# Fitting an antibody to the helices of a TfoX domain

How does an antibody grip a surface where oily and charged side chains sit shoulder to shoulder? Isoleucines and leucines reward being covered, but covering a neighboring glutamate strips away its water, which is costly unless a polar partner takes over. That is the problem posed by this mostly helical site on a TfoX C-terminal domain-containing protein from Aliikangiella.

The target sequence: MQCSKTPIIQCRNLGPVSAKQLANYGIKTLGELIETGAIEIFVSIAEKSNKQPSFNLLYAMLGAIENKHWTEYKKQKGELALIVESQLELRQLQKKNSCF

The starting antibody Fv, with its heavy-chain and light-chain variable domains: VH: QVQLVQSGAEVKKPGASVKVSCKASGYNFHTYFISWVRQAPGQGIEWMGWILPLFDKTNYAQKVQGRVTMTTDRSTSTAYMDLRSLRSDDTAVYYCARGPLGVREGKLTPLSMNVWGQGTTVTVSS VL: DVVMTQSPLSLPVTLGQPASISCRSSQSVQNSSGNNYLNWFQQRPGQSPRRLIYKASNQASGVPDRFSGSGSGTDFTLKISRVEAEDVGFYYCMQSLQSPYTFGGGTKVEIK

Structure prediction before any mutation:
Amino acid sequence: MQCSKTPIIQCRNLGPVSAKQLANYGIKTLGELIETGAIEIFVSIAEKSNKQPSFNLLYAMLGAIENKHWTEYKKQKGELALIVESQLELRQLQKKNSCF
Amino acid sequence: QVQLVQSGAEVKKPGASVKVSCKASGYNFHTYFISWVRQAPGQGIEWMGWILPLFDKTNYAQKVQGRVTMTTDRSTSTAYMDLRSLRSDDTAVYYCARGPLGVREGKLTPLSMNVWGQGTTVTVSS
Amino acid sequence: DVVMTQSPLSLPVTLGQPASISCRSSQSVQNSSGNNYLNWFQQRPGQSPRRLIYKASNQASGVPDRFSGSGSGTDFTLKISRVEAEDVGFYYCMQSLQSPYTFGGGTKVEIK
């Protein structure tokens, strides 16, 4: 049974590469993943790098939260992409207005 | 810091309408669910529904279906709950709460209610 | 609708002693993956609710370690290992497996 203290590397769909990537953004446990949210983490990674991570990472995080295989989320790619795009656009606007 | 600030107390007569506002700050408003609940005096909490602003997608509790409309204004990061045909048993404190977006069984769904507004007292008296 | 029944309705406790609150659902709130969609909220006097526990046993961020949740299926428990004065108020369980989301009737915790 996974709990809020479960290390990322032990979560469903996630392994050593994902654990290192999420740790760079302060996410080390399942509880931190759930509290921050998969979409927020995905967008933060995309914002801070030159390359958007694979949507497979987003699906993997959504599945880890719900204990579901990551492939179950492919059907929602369109909606998830619109959500991610919307968050990225808002962050760009906030950067331009940070001195306001 | 994430905040939800609600409009002030309302006193209404039976048959009137009330529109409660919930202004959000400190986060990306349109990609988080806003849920509405109410708490009658001395009683428990009743879920009324939720809205996802990005898609104007709503889900209303059957008990209030037909009398409630939930809307948002993205330009002001404000959610609204409009309750019509008020009765005395609609007297309650109304709360908005934010929940992160999740996906369950092929549907977008709120994962929780992790940030709450301060509440809005609505009194319906004859 | 899933009916959530809490007990006791009133729980007077002595400071520093444990408290335990039960929540039962009229049908399972566990999904096919074993997730129990059961939440616990605290409402201090004059305040809005605050989340304590999600998915039956997971402590929300910023919640003191003295709060713990357990149970599965239809039977759930919130425990406070050592009650403090600030723990006075109402406690509610809520199922979020299916719409409409439903709350228990609440448990008032007060100091003897």

All structures and outcomes here come from a structural model, so they are plausible predictions that no experiment has checked. Numbering runs sequentially along each chain. Antibody residues are marked heavy-chain or light-chain, and all others belong to the target. Each trial builds on the best design so far and is compared with it.

## The heavy-chain loops

What does heavy-chain Thr31Ile do in CDR-H1?

Prediction: The modelled interface improves, and the edit is kept. Threonine rests on the target's Ile83 and hydrogen bonds to Gln87. Isoleucine gives up both interactions but stays against Gln87 and reaches Ile39 and Glu40. Nonpolar contact with Ile39 plausibly pays for the lost bond, although other contacts shift too: heavy-chain Lys57 loses its salt bridge to Glu79.

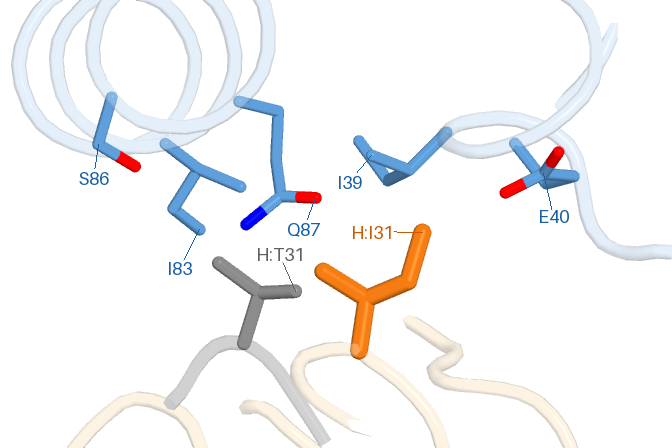
Heavy-chain Thr31Ile near Ile39, Glu40, Ile83 and Gln87, with the old side chain gray, the new one orange and target residues blue. These views use one predicted model apiece and draw its polar contacts as dashes; the discussion ignores those that don't recur across predictions.

What happens with heavy-chain Gly102Ile and Gly106Asp plus light-chain Ser57Val?

Prediction: A large predicted gain, and all three carry forward. In CDR-H3, heavy-chain Asp106 keeps glycine's backbone hydrogen bond to the target's Gln76 and adds a salt bridge to Lys75. Heavy-chain Ile102 brushes Ile65 and Glu66, where glycine had no lasting contact, and light-chain Val57 settles against Met1, which serine only grazed. The charge pairing is an attractive explanation, but the credit cannot be divided.

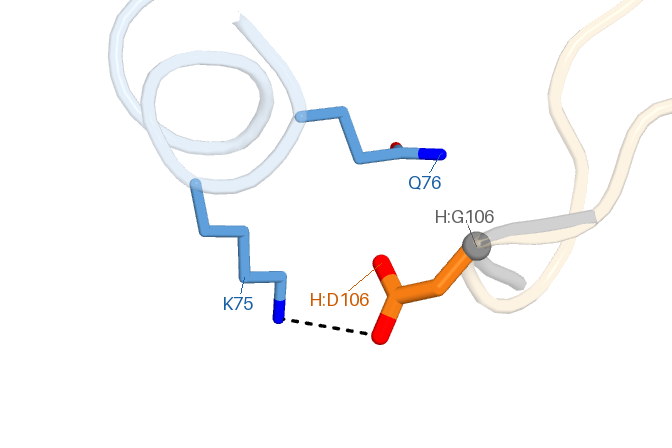
Heavy-chain Gly106Asp beside the target's Lys75 and Gln76.

How does heavy-chain Ile102Arg fare?

Prediction: It ranks far lower. Isoleucine sits lightly by the target's Ile65 and Glu66, and arginine could in principle pair with the glutamate. Yet the model cannot place this antibody with confidence, leaving no reliable contacts to explain the loss.

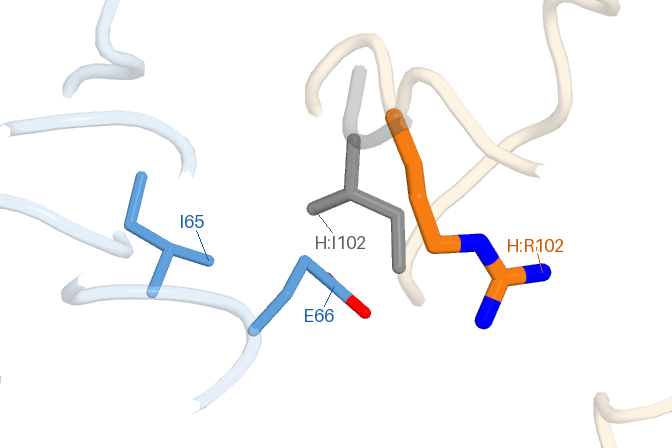
Heavy-chain Ile102Arg near the target's Ile65 and Glu66.

## Around Glu66 and the neighboring helices

What about heavy-chain Asn28Arg with light-chain Asn35Lys?

Prediction: Predicted affinity falls sharply. Heavy-chain Arg28 trades asparagine's hydrogen bonds with the target's Glu40 and Gln87 for salt bridges to Glu40 and Glu47 and a bond to Ser44. Light-chain Lys35, in CDR-L1, loses asparagine's hydrogen bond to the Glu66 backbone and only skims the surface. That loss may matter most, but either edit could be responsible.

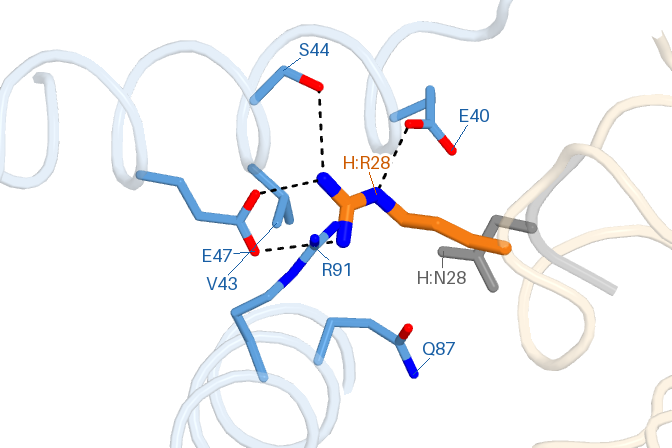
Heavy-chain Asn28Arg among the target's Glu40, Val43, Ser44, Glu47 and Gln87.

What follows from light-chain Tyr37Phe, which removes a hydroxyl group?

Prediction: The modelled interface deteriorates badly. Tyrosine hydrogen bonds to the target's Glu66, whereas phenylalanine makes no lasting contact. Light-chain Lys55 also loses its salt bridge to Glu66, suggesting that the hydroxyl helps organize a polar network around this carboxylate.

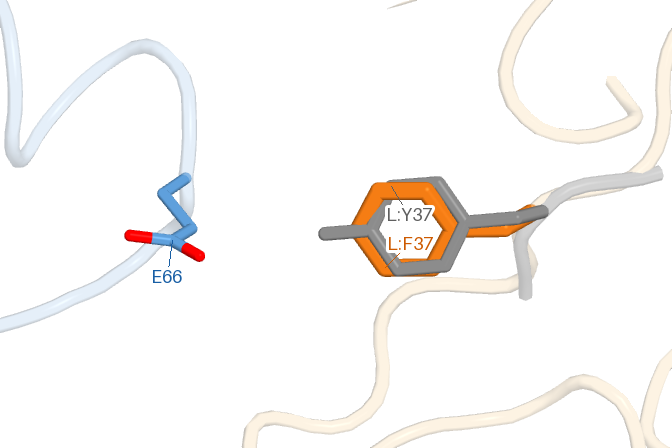
Light-chain Tyr37Phe next to the target's Glu66.

How does the bulkier light-chain Ser33Trp compare?

Prediction: It ranks lower. Serine merely grazes the target's Glu66, Asn67 and Lys68, while tryptophan lies against Glu66, Lys68 and Tyr73. Elsewhere, heavy-chain Asp106 loses its salt bridge and light-chain Asn58 its hydrogen bond to the Ser4 backbone. The large ring may nudge the antibody out of register.

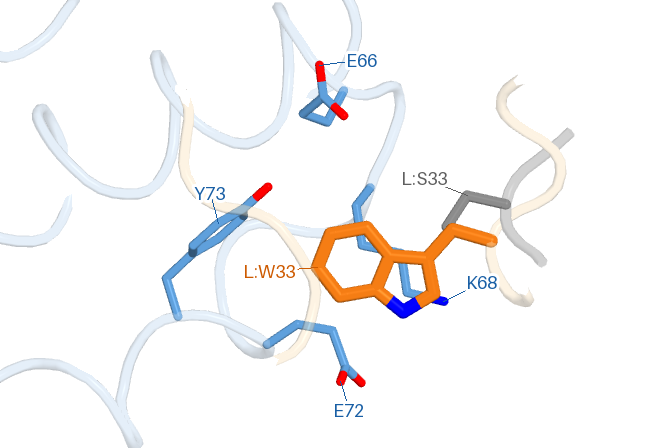
Light-chain Ser33Trp with the target's Glu66, Lys68, Glu72 and Tyr73.

What is the effect of heavy-chain Leu111Val?

Prediction: A large predicted loss. Leucine only just reaches the target's Ile34, and the shorter valine has no stable contact. So small a difference hardly explains the result. However, CDR-H1 rearranges, with heavy-chain Ile31 leaving Ile39 and Glu40, so leucine may help position the loops.

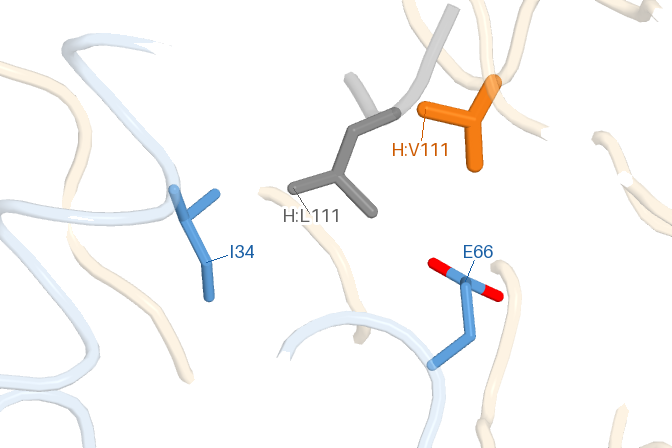
Heavy-chain Leu111Val near the target's Ile34 and Glu66.

How do heavy-chain Val103Pro and light-chain Gln59Leu do together?

Prediction: Predicted binding is greatly reduced. Proline lies against the target's Leu62 and Tyr73 as valine did, and leucine preserves glutamine's backbone hydrogen bond to Ser4. The differences lie elsewhere: salt bridges disappear between heavy-chain Asp106 and Lys75, and between light-chain Asp65 and Lys5. Proline may distort CDR-H3, though its effect is not isolated.

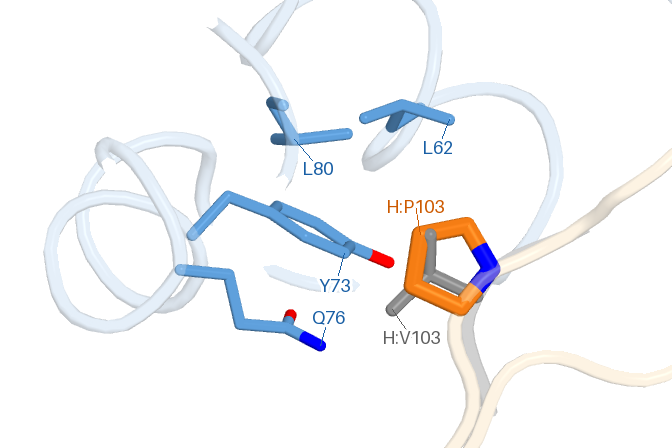
Heavy-chain Val103Pro amid the target's Leu62, Tyr73, Gln76 and Leu80.

What does light-chain Tyr37Arg bring?

Prediction: The design ranks much lower. Tyrosine's hydrogen bond to the target's Glu66 gives way to a complex too uncertain to interpret. Phenylalanine keeps the ring and arginine offers hydrogen bond donors, yet both lose, suggesting that this position needs a donor held in tyrosine's particular geometry.

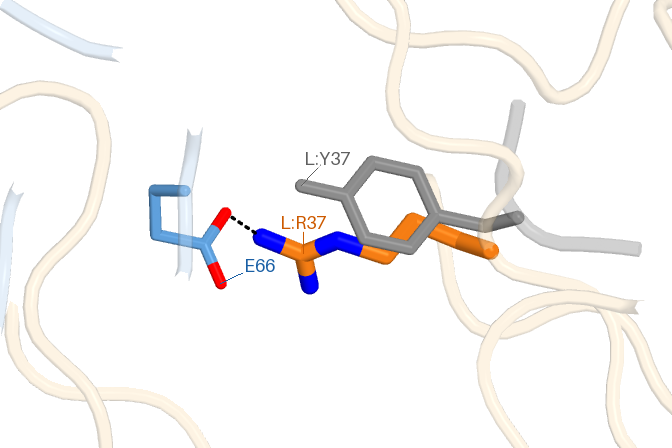
Light-chain Tyr37Arg beside the target's Glu66.

Where do heavy-chain Asp106Pro and light-chain Asn58Ser lead?

Prediction: To a steep fall in predicted affinity. Proline has neither a charge nor a backbone NH, and both aspartate's salt bridge to the target's Lys75 and its backbone bond to Gln76 vanish. In CDR-L2, serine loses asparagine's hydrogen bond to the Ser4 backbone. Either loss could account for the result.

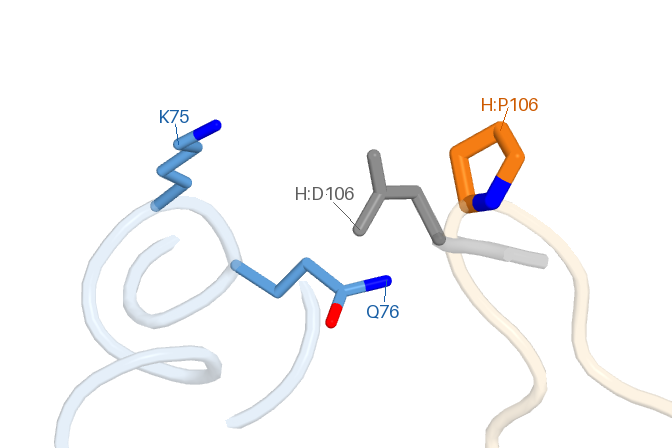
Heavy-chain Asp106Pro by the target's Lys75 and Gln76.

## CDR-H1 and the stretch around Ile34

How does heavy-chain Tyr32His compare?

Prediction: Predicted binding is essentially unchanged, so tyrosine stays. Histidine drops tyrosine's hydrogen bond to the target's Thr36 backbone, and light-chain Ser61 loses its backbone bond to Glu35. These bonds seem to add little, perhaps because water can replace them.

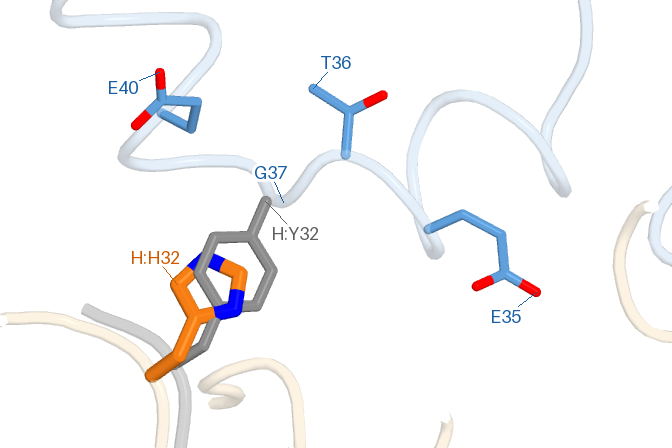
Heavy-chain Tyr32His near the target's Glu35, Thr36, Gly37 and Glu40.

And heavy-chain Asn28Ala?

Prediction: It ranks about level and is not adopted. Alanine cannot make asparagine's hydrogen bonds to the target's Glu40 and Gln87. New contacts may compensate, as heavy-chain Ile31 meets Ile83 and heavy-chain Phe55 meets Leu82.

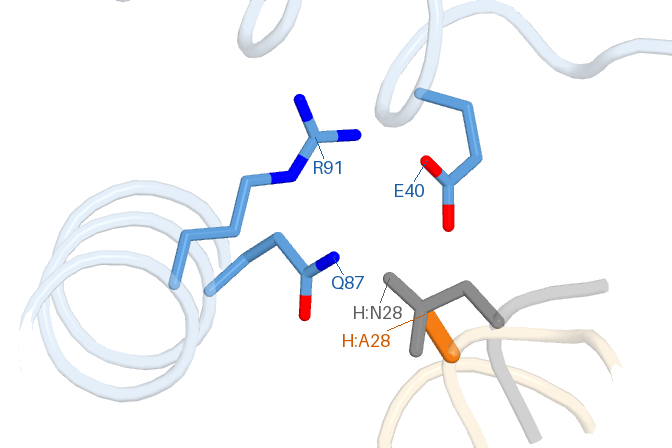
Heavy-chain Asn28Ala with the target's Glu40, Gln87 and Arg91.

What comes of heavy-chain Leu111Tyr with light-chain Val57Ser?

Prediction: The modelled interface deteriorates markedly. Where leucine grazed the target's Ile34, tyrosine presses against it and hydrogen bonds to its backbone. Serine, meanwhile, gives up valine's contact with Met1. Blame cannot be assigned, but both replacements tried for heavy-chain Leu111 appear in losing designs, hinting that its shape matters.

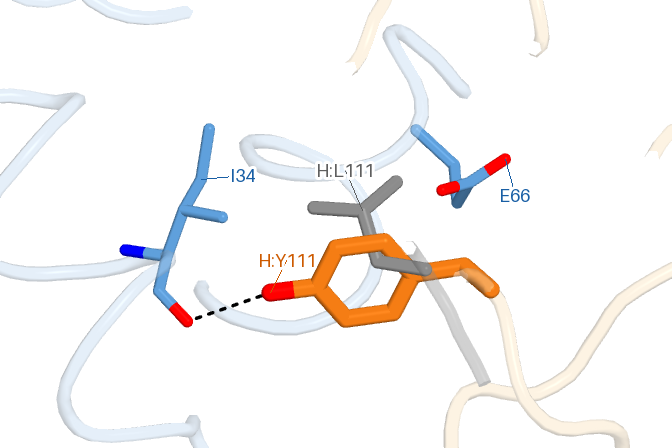
Heavy-chain Leu111Tyr near the target's Ile34 and Glu66.

What does heavy-chain His30Glu change?

Prediction: The design ranks higher and becomes the best design so far. Histidine leans on the target's Leu90, whereas glutamate hydrogen bonds to Gln87, whose amide is a natural donor for a carboxylate. That bond may explain the gain, along with a new contact between light-chain Asn58 and Cys3.

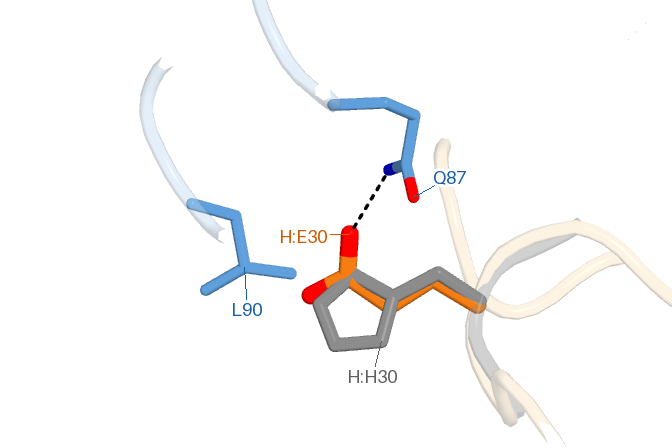
Heavy-chain His30Glu beside the target's Gln87 and Leu90.

## The patches around Glu79, Ile83 and Tyr73

How do heavy-chain Leu108Ala and light-chain Asn35Asp fare?

Prediction: Predicted affinity drops heavily. Alanine retains little of leucine's contact with the target's Glu79. Aspartate loses asparagine's hydrogen bond to the Glu66 backbone and puts a negative charge near that glutamate. Repulsion is plausible, but lysine here also loses the bond in a losing design, so the neutral amide may be what counts. Neither replacement is tested alone.

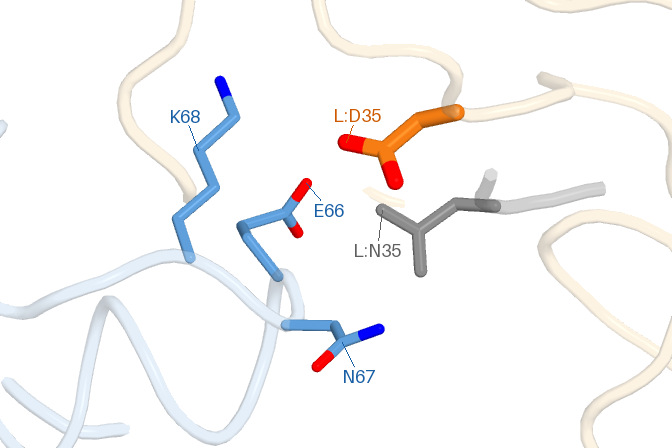
Light-chain Asn35Asp next to the target's Glu66, Asn67 and Lys68.

What happens with heavy-chain Leu54Phe and Pro100Asn?

Prediction: Predicted binding is improved, and both edits are kept. In CDR-H2, phenylalanine extends leucine's contact with the target's Ile83 to Leu82 and Ser86, and neighboring heavy-chain Phe55 gains contact with Glu79 and Leu82. Asparagine replaces proline's contact with Glu35 by hydrogen bonding to the backbone of Ile34 and Glu35. Either or both could drive the gain, which comes even though heavy-chain Glu30 loses its bond to Gln87.

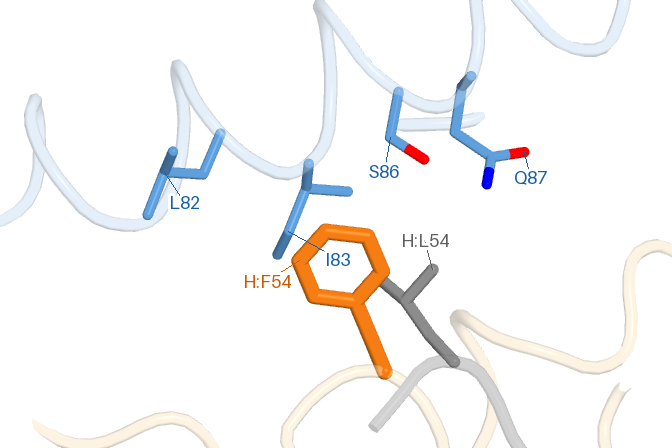
Heavy-chain Leu54Phe against the target's Leu82, Ile83, Ser86 and Gln87.

What about heavy-chain Glu30Pro, Phe54Ile and Val103Gly together?

Prediction: A predicted loss. Proline gives up glutamate's faint contact with the target's Ser86 and Gln87. Isoleucine covers only Ile83, uncovering Leu82 and Ser86. Glycine makes a backbone hydrogen bond to Tyr73 but forfeits valine's packing against Leu62, Tyr73 and Gln76. Reduced nonpolar coverage is a likely cause, though no single edit can be blamed.

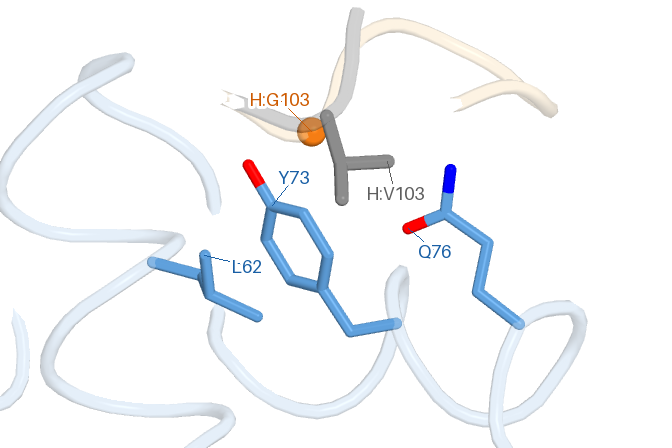
Heavy-chain Val103Gly with the target's Leu62, Tyr73 and Gln76.

## What this target wants

The best design overall carries heavy-chain His30Glu, Thr31Ile, Leu54Phe, Pro100Asn, Gly102Ile and Gly106Asp, plus light-chain Ser57Val. It ranks far above the start, and its interface is predicted with confidence.

Its sequence: VH: QVQLVQSGAEVKKPGASVKVSCKASGYNFEIYFISWVRQAPGQGIEWMGWILPFFDKTNYAQKVQGRVTMTTDRSTSTAYMDLRSLRSDDTAVYYCARGNLIVREDKLTPLSMNVWGQGTTVTVSS VL: DVVMTQSPLSLPVTLGQPASISCRSSQSVQNSSGNNYLNWFQQRPGQSPRRLIYKAVNQASGVPDRFSGSGSGTDFTLKISRVEAEDVGFYYCMQSLQSPYTFGGGTKVEIK

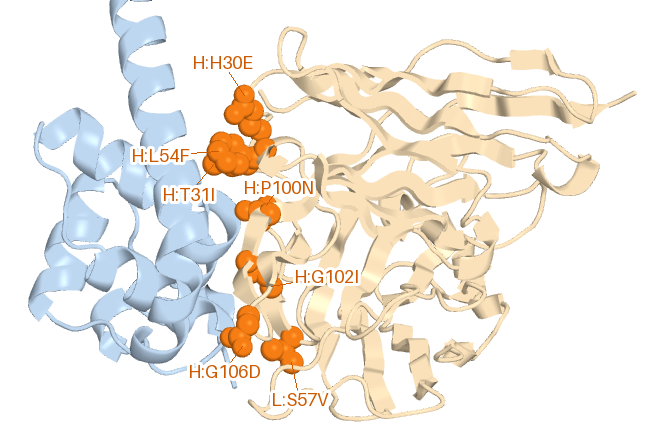
The final complex, with the target pale blue, the antibody pale orange and side chains that differ from the start as orange spheres.

The predictions favor nonpolar cover on the target's oily patches: heavy-chain Ile31 on Ile39, heavy-chain Phe54 and Phe55 over Leu82 and Ile83, and heavy-chain Val103 against Leu62 and Tyr73. They also favor keeping heavy-chain Leu111, despite its slight contact.

Polar groups do best with well-placed partners. The target's Glu66 is served by the hydroxyl of light-chain Tyr37, the charge of light-chain Lys55 and, at its backbone, the amide of light-chain Asn35. Heavy-chain Asp106 pairs with Lys75, while heavy-chain Asn100 and light-chain Asn58 bond to the target's backbone. Of these, light-chain Tyr37 has the clearest support, since the others are changed only in combination or not at all. Glutamate is preferred to histidine at heavy-chain position 30, and heavy-chain positions 28 and 32 tolerate the smaller residues tried.

The predictions argue against adding arginine near Glu66 simply to match its charge, against tryptophan at light-chain position 33 and, more tentatively, against proline at heavy-chain positions 103 and 106. They favor a new contact most when it leaves the network around Glu66 and the pairing with Lys75 intact.